Reading an antibody interface with a bacterial cytoplasmic protein

A histidine in a loop, just past a pair of arginines, is the most distinctive residue of this site on the target, a bacterial cytoplasmic protein. The binder is an antibody Fv. Every structure and every effect on binding described here is computed, not measured.

Target: MKKIVFLLEEPSMKVLLDNLLPRLLSSLEIDTSEVSFKTIPHEGKQDLEKSIPRKLRAWREPGVRFIIVRDQDGADCIRLKKRLYQLCVDAGRDDSVVRIACNELESWFLGDLGAVAAAYNKPEIARLKNKAKFREPDNLSNAAQELKRLIPRYQKLKGARLIAPYIDYRRNHSNSFLILVEGIVRAIGSWR

Starting design: VH: EVQLQQSGAELVRPGALVKLSCKASGFTFTKYLIHWVKQRPEQGLEWIGRIFAGDGDTIYDPKFQGKASITADTSSNTAYLQLSSLTSEDTAVYYCARLPPLADGYAFEYWGQGTSVTVSS VL: DIQMTQSPASLSVSVGETVTITCRASENIDKYLAWYQQKQGKSPQLLVYAADTLKDGVPSRFSGSGSGTQYSLKINSLQSEDFGNYYCQHFSNFFIWTFGGGTKLEIK

This is the structural model for those sequences.
Amino acid sequence: MKKIVFLLEEPSMKVLLDNLLPRLLSSLEIDTSEVSFKTIPHEGKQDLEKSIPRKLRAWREPGVRFIIVRDQDGADCIRLKKRLYQLCVDAGRDDSVVRIACNELESWFLGDLGAVAAAYNKPEIARLKNKAKFREPDNLSNAAQELKRLIPRYQKLKGARLIAPYIDYRRNHSNSFLILVEGIVRAIGSWR
Amino acid sequence: EVQLQQSGAELVRPGALVKLSCKASGFTFTKYLIHWVKQRPEQGLEWIGRIFAGDGDTIYDPKFQGKASITADTSSNTAYLQLSSLTSEDTAVYYCARLPPLADGYAFEYWGQGTSVTVSS
Amino acid sequence: DIQMTQSPASLSVSVGETVTITCRASENIDKYLAWYQQKQGKSPQLLVYAADTLKDGVPSRFSGSGSGTQYSLKINSLQSEDFGNYYCQHFSNFFIWTFGGGTKLEIK
């Protein structure tokens, strides 16, 4: 059995992935006995970055790969990805995957306004998916604020719980979400 | 207006290396995937691979592993396709294309004009 | 890997005729299929995405259909500008883009 361990910047990423990952395996027709997932949330980017070398060095289970997920949060993605990957290499895990949410997690929710509409029972929101700013959610510097403008009661953790069941990775307008899912699929595929 | 401007035609010898360019304008380069597609004379289209310009992540069709190398330069908004160990099988027109924001289809809405590569001994 | 079989390979027809081009996938591709037109010396141009959604600006004489493993592009009342090459394209769950072999549409 292969194991993929996710080190996540925040709890809402765990909520999303815990819902998404079983559905991803089902869509790939992969038996759940072949691959297991562990999602480890953190309390922000500093906590995550301290955790990477500690967890990667200490993990003794064979057949484990690590996927690091962090918000861009205004950083230079190339430099950020290189720096995080170097932490993995220095910890002896050069097969690790680093993924950046552009610019923040809410870009992934805004990439699927059908999912947002279903989660909050507001079908009029789904009709916004073709508006210029929602066709390119990774361009939004304030995705959380935009989502809160559409859903005033939106809260990060509760929102992830409500939206995640409706997220369809194959219809999402966020390219940073696309490459996250792609990275997971490739990590699975490299063992098959 | 989204534009992908490709470099000019190449005439090269077998065993050589060539590097093709695709300069992007009209969109935020670092937020998009740039794809490369091969078309041999009187033959169909073949997907080579893609790069996410924002972090440099690449994927290749297995047929092009070891043949193709895709890179991006964010300071010039340019993606590159490098082809190594050229043979006559590499004689083709090479296109860059952008994945559209219309995720339901994952279709290529924007194409460069193509770059002709001729491998001749 | 998903194989895309496009047929016919070539077709010679007259202006005003109706044609159908087909793509068969080796497995269910769940409407993740696009159609392109390529005229001599030009880049491919998107006609249809998501199997049946016509791109804005494409004439209504073009239509896409299909589900599962069988997909079609139909061109009603052909015009002189419709001659050229046509390709289907699939996006796989393994993040591979696959083109069909193409159909050359020639004037009779």
């Amino acid at each position: 059995m292969k194991k993929i361990v996710f080190l996540l910047e925040e709890p809402s990423m765990k909520v999303l992935l815990d819902n998404l990952l079983p559905r991803l395996l089902s869509s790939l027709e992969i038996d759940t006995s072949e691959v297991s997932f562990k999602t480890i949330p953190h309390e922000g980017k500093q906590d995550l970055e301290k955790s990477i070398p500690r967890k990667l060095r200490a993990w003794r289970e064979p057949g484990v790969r690590f996927i690091i997920v962090r918000d861009q949060d205004g950083a230079d993605c190339i430099r950020l990805k290189k720096r995080l990957y170097q932490l993995c290499v220095d910890a002896g895990r050069d097969d690790s995957v680093v993924r950046i949410a552009c610019n923040e997690l809410e870009s992934w929710f805004l990439g699927d306004l059908g999912a947002v509409a279903a989660a909050y029972n507001k079908p009029e929101i789904a009709r916004l998916k073709n508006k210029a700013k929602f066709r390119e959610p990774d361009n939004l510097s304030n995705a959380a604020q935009e989502l809160k403008r559409l859903i005033p009661r939106y809260q990060k953790l509760k929102g992830a719980r409500l939206i995640a069941p409706y997220i369809d990775y194959r219809r999402n307008h966020s390219n940073s979400f696309l490459i996250l899912v792609e990275g997971i699929v490739r990590a699975i595929g490299s063992w098959r | 207006e989204v534009q992908l401007q490709q470099s000019g035609a190449e005439l090269v010898r077998p065993g050589a290396l060539v590097k093709l360019s695709c300069k992007a304008s009209g969109f935020t380069f670092t937020k998009y995937l740039i794809h490369w597609v091969k078309q041999r004379p009187e033959q169909g289209l073949e997907w080579i691979g893609r790069i996410f310009a924002g972090d440099g992540d690449t994927i290749y069709d297995p047929k092009f592993q070891g043949k193709a190398s895709i890179t991006a330069d964010t300071s010039s908004n340019t993606a590159y396709l490098q082809l190594s160990s050229l043979t006559s099988e590499d004689t083709a027109v090479y296109y860059c294309a952008r994945l559209p924001p219309l995720a339901d289809g994952y279709a290529f809405e924007y194409w460069g004009q193509g770059t002709s590569v001729t491998v001749s001994s | 890997d998903i194989q895309m079989t496009q047929s016919p390979a070539s077709l010679s027809v007259s202006v005003g005729e109706t044609v159908t081009i087909t793509c068969r996938a080796s497995e269910n591709i769940d409407k993740y299929l696009a159609w392109y037109q390529q005229k001599q010396g030009k880049s491919p141009q998107l006609l249809v995405y998501a199997a049946d959604t016509l791109k804005d600006g494409v004439p209504s004489r073009f239509s896409g259909s299909g589900s599962g493993t069988q997909y079609s592009l139909k061109i009603n009342s052909l015009q002189s500008e419709d001659f050229g090459n046509y390709y289907c394209q699939h996006f796989s769950n393994f993040f591979i883009w696959t083109f069909g072999g193409g159909t050359k549409l020639e004037i009779k």

HC and LC mark the binder's heavy and light chains, each numbered sequentially. Residues without these labels belong to the target. Each step alters the working design, the best so far.

1. If HC L102P and LC F94Y were the only differences from the starting design, would binding remain the same? Prediction: No, it would increase. In CDR-H3, the leucine only grazes N130 and H173, whereas the proline rests against H173, N175 and L178. LC Y94 keeps the phenylalanine's contacts with L28 and V185 and adds a hydrogen bond from its backbone to R186. HC P101 also meets H173, and HC D104 gains a salt bridge to R135. Proline's rigidity may help seat the loop, though neither substitution is tested alone. Both are carried forward.

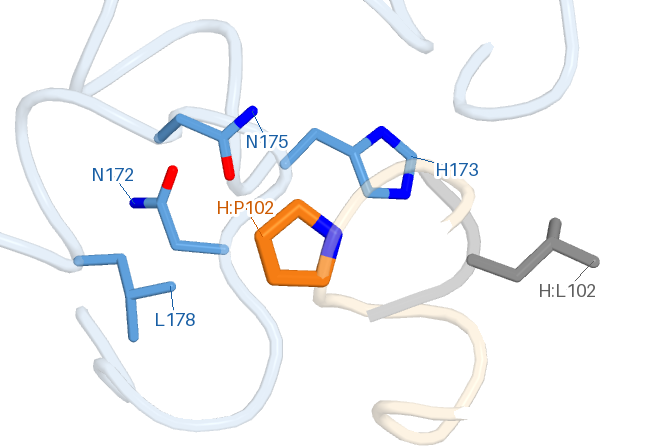
HC L102P near H173, N175 and L178, with the old binder overlaid on the new pose, the old side chain gray, the new one orange and target residues blue. Dashes in these pictures mark polar contacts in a single prediction; some don't hold up in repeat predictions, and the text doesn't count them.

2. What do HC L33F and HC D104T do to affinity for the target? Prediction: They reduce it sharply. HC F33 presses on N175 and I179, which the leucine only brushes. But threonine gives up the salt bridge to R135 and finds no lasting partner, and HC P102 leaves N175. Lost charge pairing or crowding by the ring could be responsible. Neither substitution is kept.

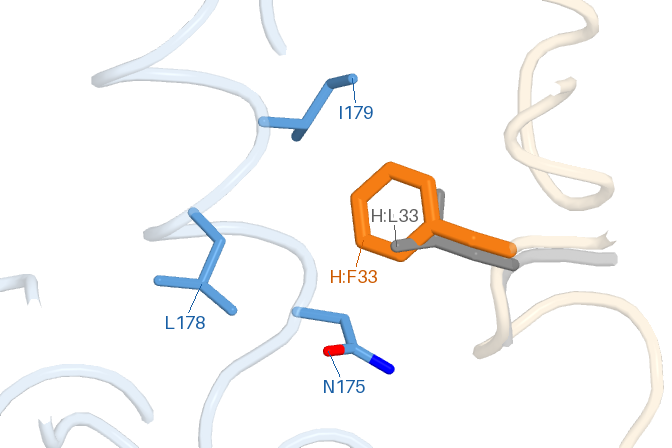
HC L33F beside N175, L178 and I179.

3. Would you expect HC D104L and LC F95K to loosen the binder's hold? Prediction: Yes, it loosens greatly. The variant has no reliable modelled pose, so its contacts are unknown. Leucine cannot form the salt bridge to R135, and lysine puts a charge where LC F95 lies against L178, V181, E182 and V185. That largely nonpolar helix face probably suits a ring better. The working design stays.

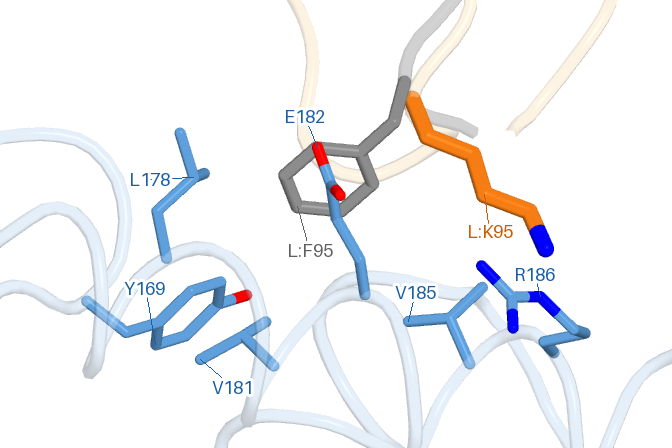
LC F95K with L178, V181, E182 and V185.

4. After HC A103V and LC Y94N, does the binder attach better than before? Prediction: No, it attaches less well. The alanine fits against R171, N172 and H173, while valine makes no stable contact. LC N94 merely skims V185, losing the tyrosine's contact with L28, which LC N93 picks up. HC P102 also leaves N175 and L178, and the R135 salt bridge breaks, suggesting that CDR-H3 is displaced. Both are dropped.

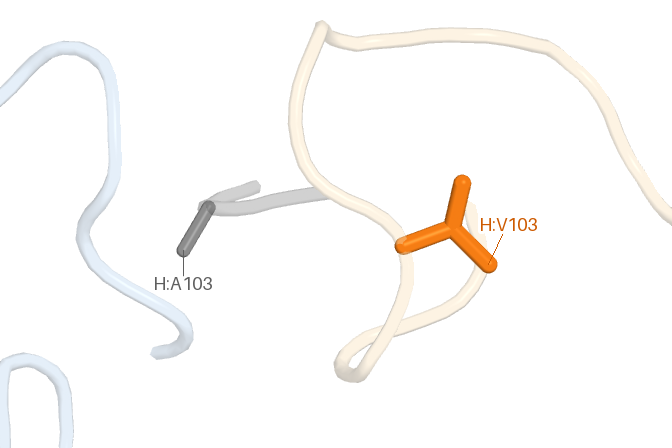
HC A103V, with the old binder overlaid on the new pose and no target residue near enough to draw.

5. True or false: with HC G54D and HC P101F, the binder no longer binds as well as the working design. Prediction: True, it binds far less well. HC D54 meets C77, which the glycine hardly reaches, and HC F101 touches R135 and H173 as the proline does. However, HC D104 loses its bridge to R135. Glycine and proline have unusual backbone preferences, so replacing them may distort the loops. Neither change is kept.

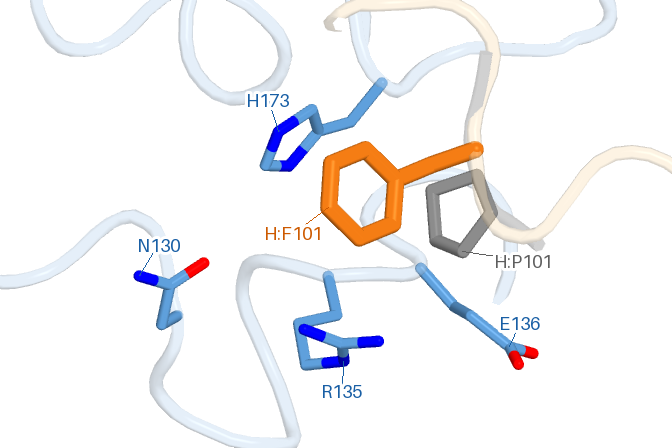
HC P101F near R135, E136 and H173.

6. If HC F52I and HC D104H were the only differences, would binding remain the same? Prediction: No, it would decrease. Isoleucine retains the phenylalanine's contact with I179, but histidine has no consistent partner to replace R135. HC D57 also loses its salt bridge to K81, and HC Y32 its packing against E136. Weaker charge pairing is a plausible cause. The working design stands.

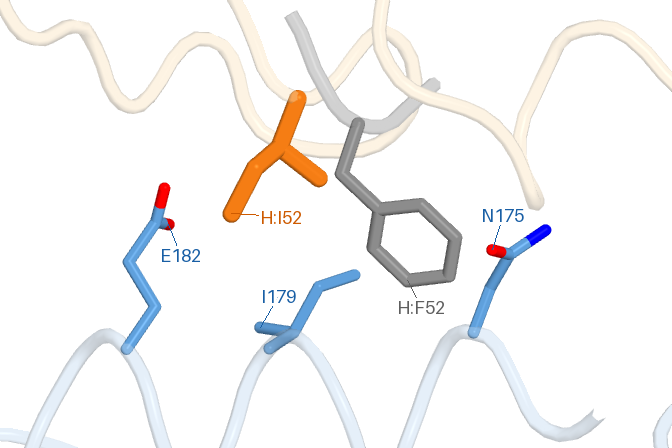
HC F52I beside N175, I179 and E182.

7. What do HC L33Y and HC F52I do to affinity? Prediction: They reduce it. The tyrosine reaches further than the leucine, lying against L178, I179 and E182 and hydrogen bonding to E182, while HC I52 still touches I179. Meanwhile HC K31 parts from Q72 and D138, and HC Y32 stops packing against E136. The new ring may gain its contacts at the expense of its CDR-H1 neighbors. Both are discarded.

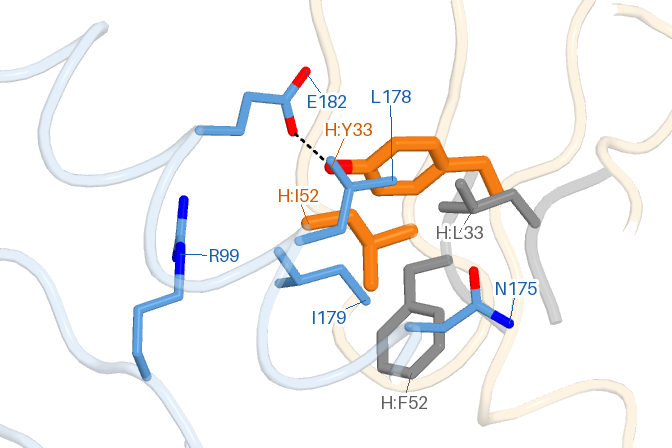
HC L33Y and HC F52I with N175, L178, I179 and E182.

8. Would you expect HC K31S and HC F52Y to loosen the hold? Prediction: No, they tighten it. Serine gives up the lysine's contacts with Q72 and D138 but keeps the backbone hydrogen bond to N175. HC Y52 stays on I179, extends to N175 and S176, and hydrogen bonds to D138. HC T28 gains a hydrogen bond to E136 and contact with N139. The shorter serine may leave room for the tyrosine's hydroxyl at D138. Both join the working design.

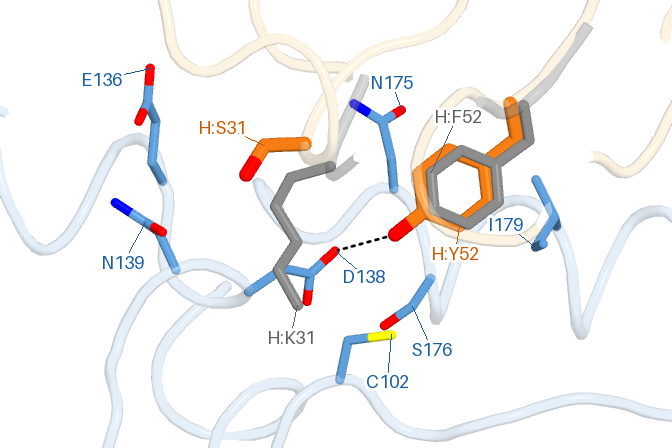
HC K31S and HC F52Y with D138, N175, S176 and I179.

9. After HC S31H and HC P101D, does the binder attach better? Prediction: No, it attaches much less well. The histidine keeps serine's bond to N175, touches D138 and hydrogen bonds to N139. The aspartate keeps proline's partners, adding a salt bridge to R135 and a hydrogen bond to H173. Yet HC Y52 loses D138 and S176. The histidine may crowd it out, or CDR-H3 may need the proline's stiffness. Neither is retained.

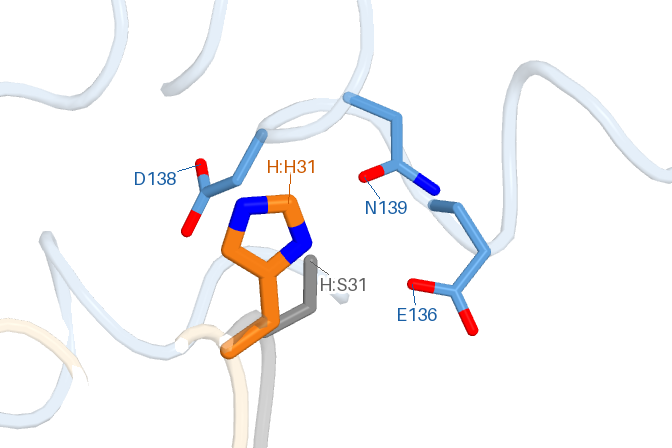
HC S31H beside E136, D138 and N139.

10. True or false: with HC D57W and HC P102D, the binder no longer binds as well. Prediction: True, it binds far less well. No trustworthy pose emerges, so only the old contacts offer clues. HC D57 forms salt bridges with K81, R99 and R186, which tryptophan cannot do. Aspartate in place of HC P102 would bring a charge beside the nonpolar L178. Either could be costly, and both are dropped.

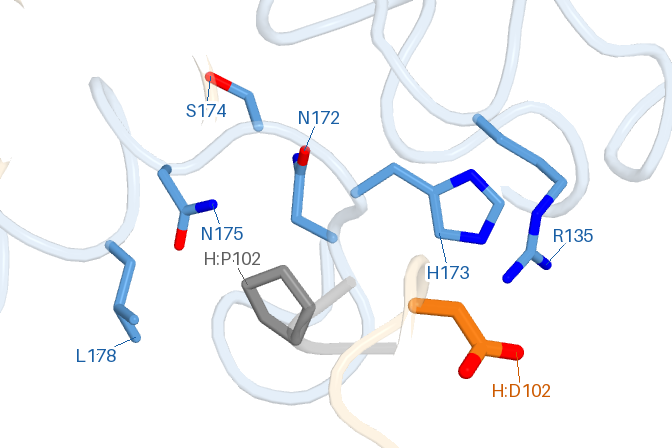
HC P102D near H173, N175 and L178, with the variant overlaid on the earlier design's pose.

11. If HC Y32F and HC A103V were the only differences, would binding remain the same? Prediction: No, it would decrease. Phenylalanine still lies against E136 but lacks the hydroxyl that hydrogen bonds to it. Valine loses the alanine's packing on R171 and only grazes H173, from which HC P102 also withdraws. As in step 4, a branched side chain seems to fit this spot poorly. The working design stays.

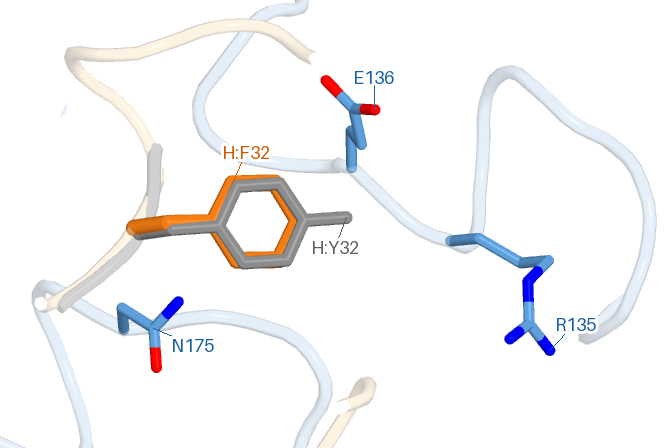
HC Y32F with R135, E136 and N175.

12. What do HC P102F and LC Y94S do to affinity? Prediction: They reduce it. The phenylalanine touches H173 but misses the proline's other partners, N175 and L178. Serine makes no lasting contact where the tyrosine covers L28 and V185. Poorer nonpolar packing in either place could explain the result. Neither is kept.

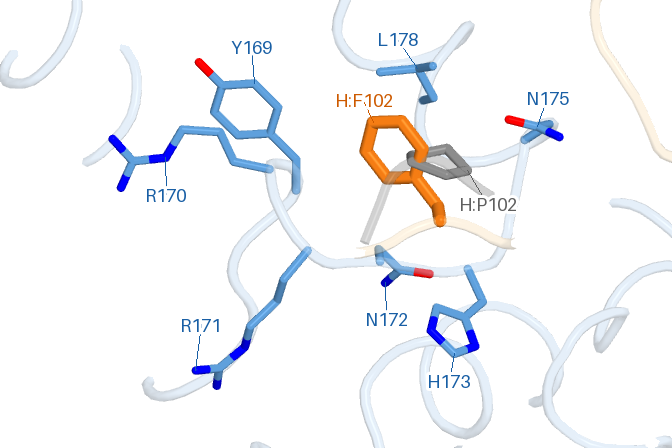
HC P102F near H173, N175 and L178.

13. Would you expect HC D104E and LC F95W to loosen the hold? Prediction: Yes, it loosens. Glutamate preserves the salt bridge to R135 and adds a hydrogen bond to H173. Tryptophan stays on V181 and E182, reaches V185 and bonds to R186 through its backbone, but leaves L178. HC Y106 also loses L178, and HC P101 loses H173. The larger side chains may disturb the fit around L178, despite preserving charge and aromatic character. Both are set aside.

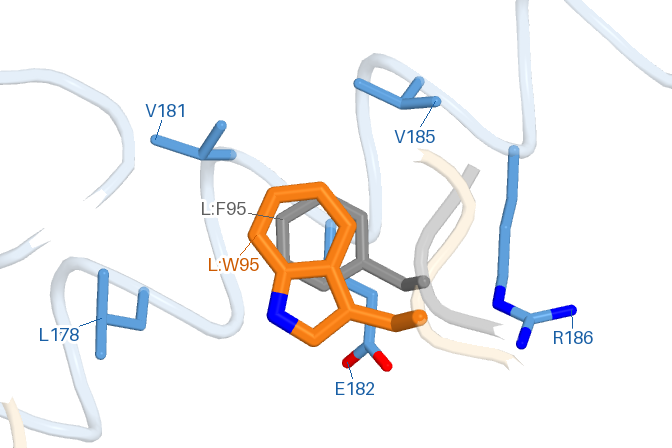
LC F95W with L178, V181, E182, V185 and R186.

14. After HC I59F and HC Y106F, does the binder attach better? Prediction: Yes, it attaches better. HC F59 lies against E182 and R186, as the isoleucine does. HC F106 remains on R170 and L178 but loses the tyrosine's hydrogen bond to the R170 backbone. These contacts do not explain the gain, although a flat ring may cover E182 and R186 more fully. Both are carried forward.

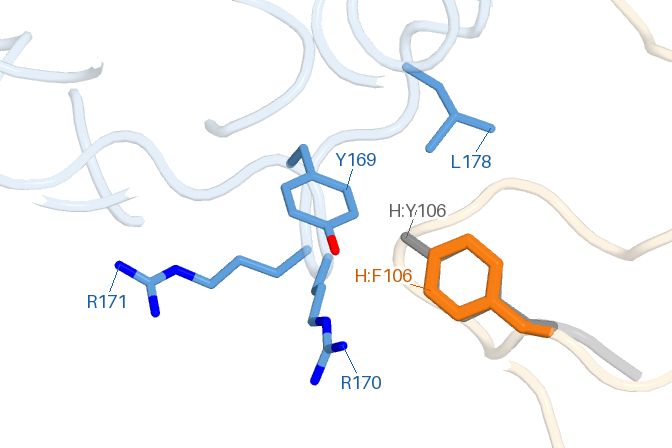
HC Y106F beside Y169, R170 and L178.

15. True or false: with LC N93S and LC Y94L, the binder no longer binds as well. Prediction: False; it binds about as well. Serine loses the asparagine's hydrogen bonds to Y169, R170 and the S27 backbone, and only brushes L28 and V185. Leucine trades the tyrosine's contacts with L28 and V185 for a backbone hydrogen bond to R186. That so much is lost at little predicted cost suggests a tolerant edge of the interface. With no clear gain, the working design stays.

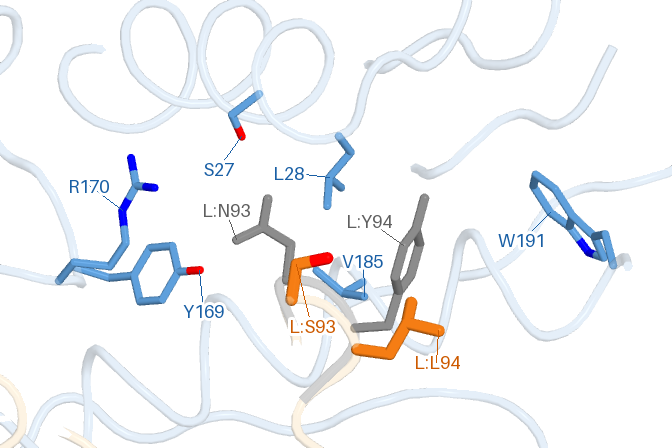
LC N93S and LC Y94L with S27, L28, Y169, R170 and V185.

The best design comes from step 14 and is predicted to bind far better than the start, with a confidently modelled interface. It carries HC K31S, F52Y, I59F, L102P and Y106F, plus LC F94Y.

Final design: VH: EVQLQQSGAELVRPGALVKLSCKASGFTFTSYLIHWVKQRPEQGLEWIGRIYAGDGDTFYDPKFQGKASITADTSSNTAYLQLSSLTSEDTAVYYCARLPPPADGFAFEYWGQGTSVTVSS VL: DIQMTQSPASLSVSVGETVTITCRASENIDKYLAWYQQKQGKSPQLLVYAADTLKDGVPSRFSGSGSGTQYSLKINSLQSEDFGNYYCQHFSNYFIWTFGGGTKLEIK

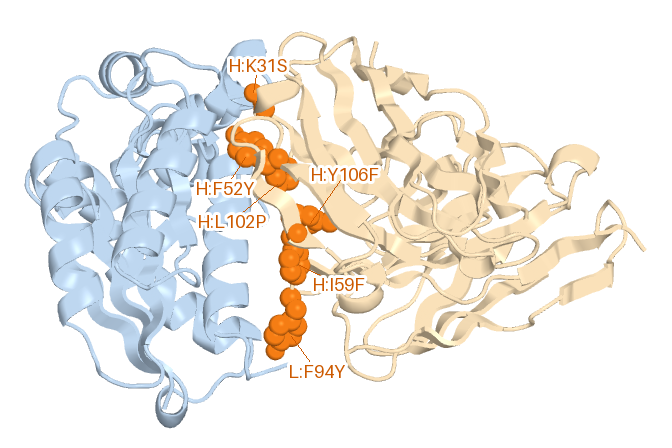
The whole final complex, with the target pale blue, the binder pale orange and the side chains that differ from the start as orange spheres.

What does this target want from a binder? Because substitutions come in pairs, each preference is an inference. The predictions favor a compact CDR-H3 against R171, H173 and N175, with prolines at HC 101 and 102 and alanine at HC 103. They favor phenylalanines at HC 106 and LC 95 around L178, and at HC 59 over E182 and R186.

Around that core, they favor aspartates at HC 55 and 57 facing the basic patch of K81, R99 and R186, and HC R50 paired with E182. Aspartate is also favored at HC 104, although its bridge to R135 is not evident in the final model. Tyrosines at HC 32 and 52 supply hydrogen bonds to E136 and D138, with a small serine at HC 31. LC 93 and 94 appear more forgiving, though variants with asparagine or serine at LC 94 fare worse.

The predictions argue against rings at HC 33, branching at HC 103, charges at HC 102 or LC 95, and enlarging a side chain for new contacts when its neighbors lose theirs.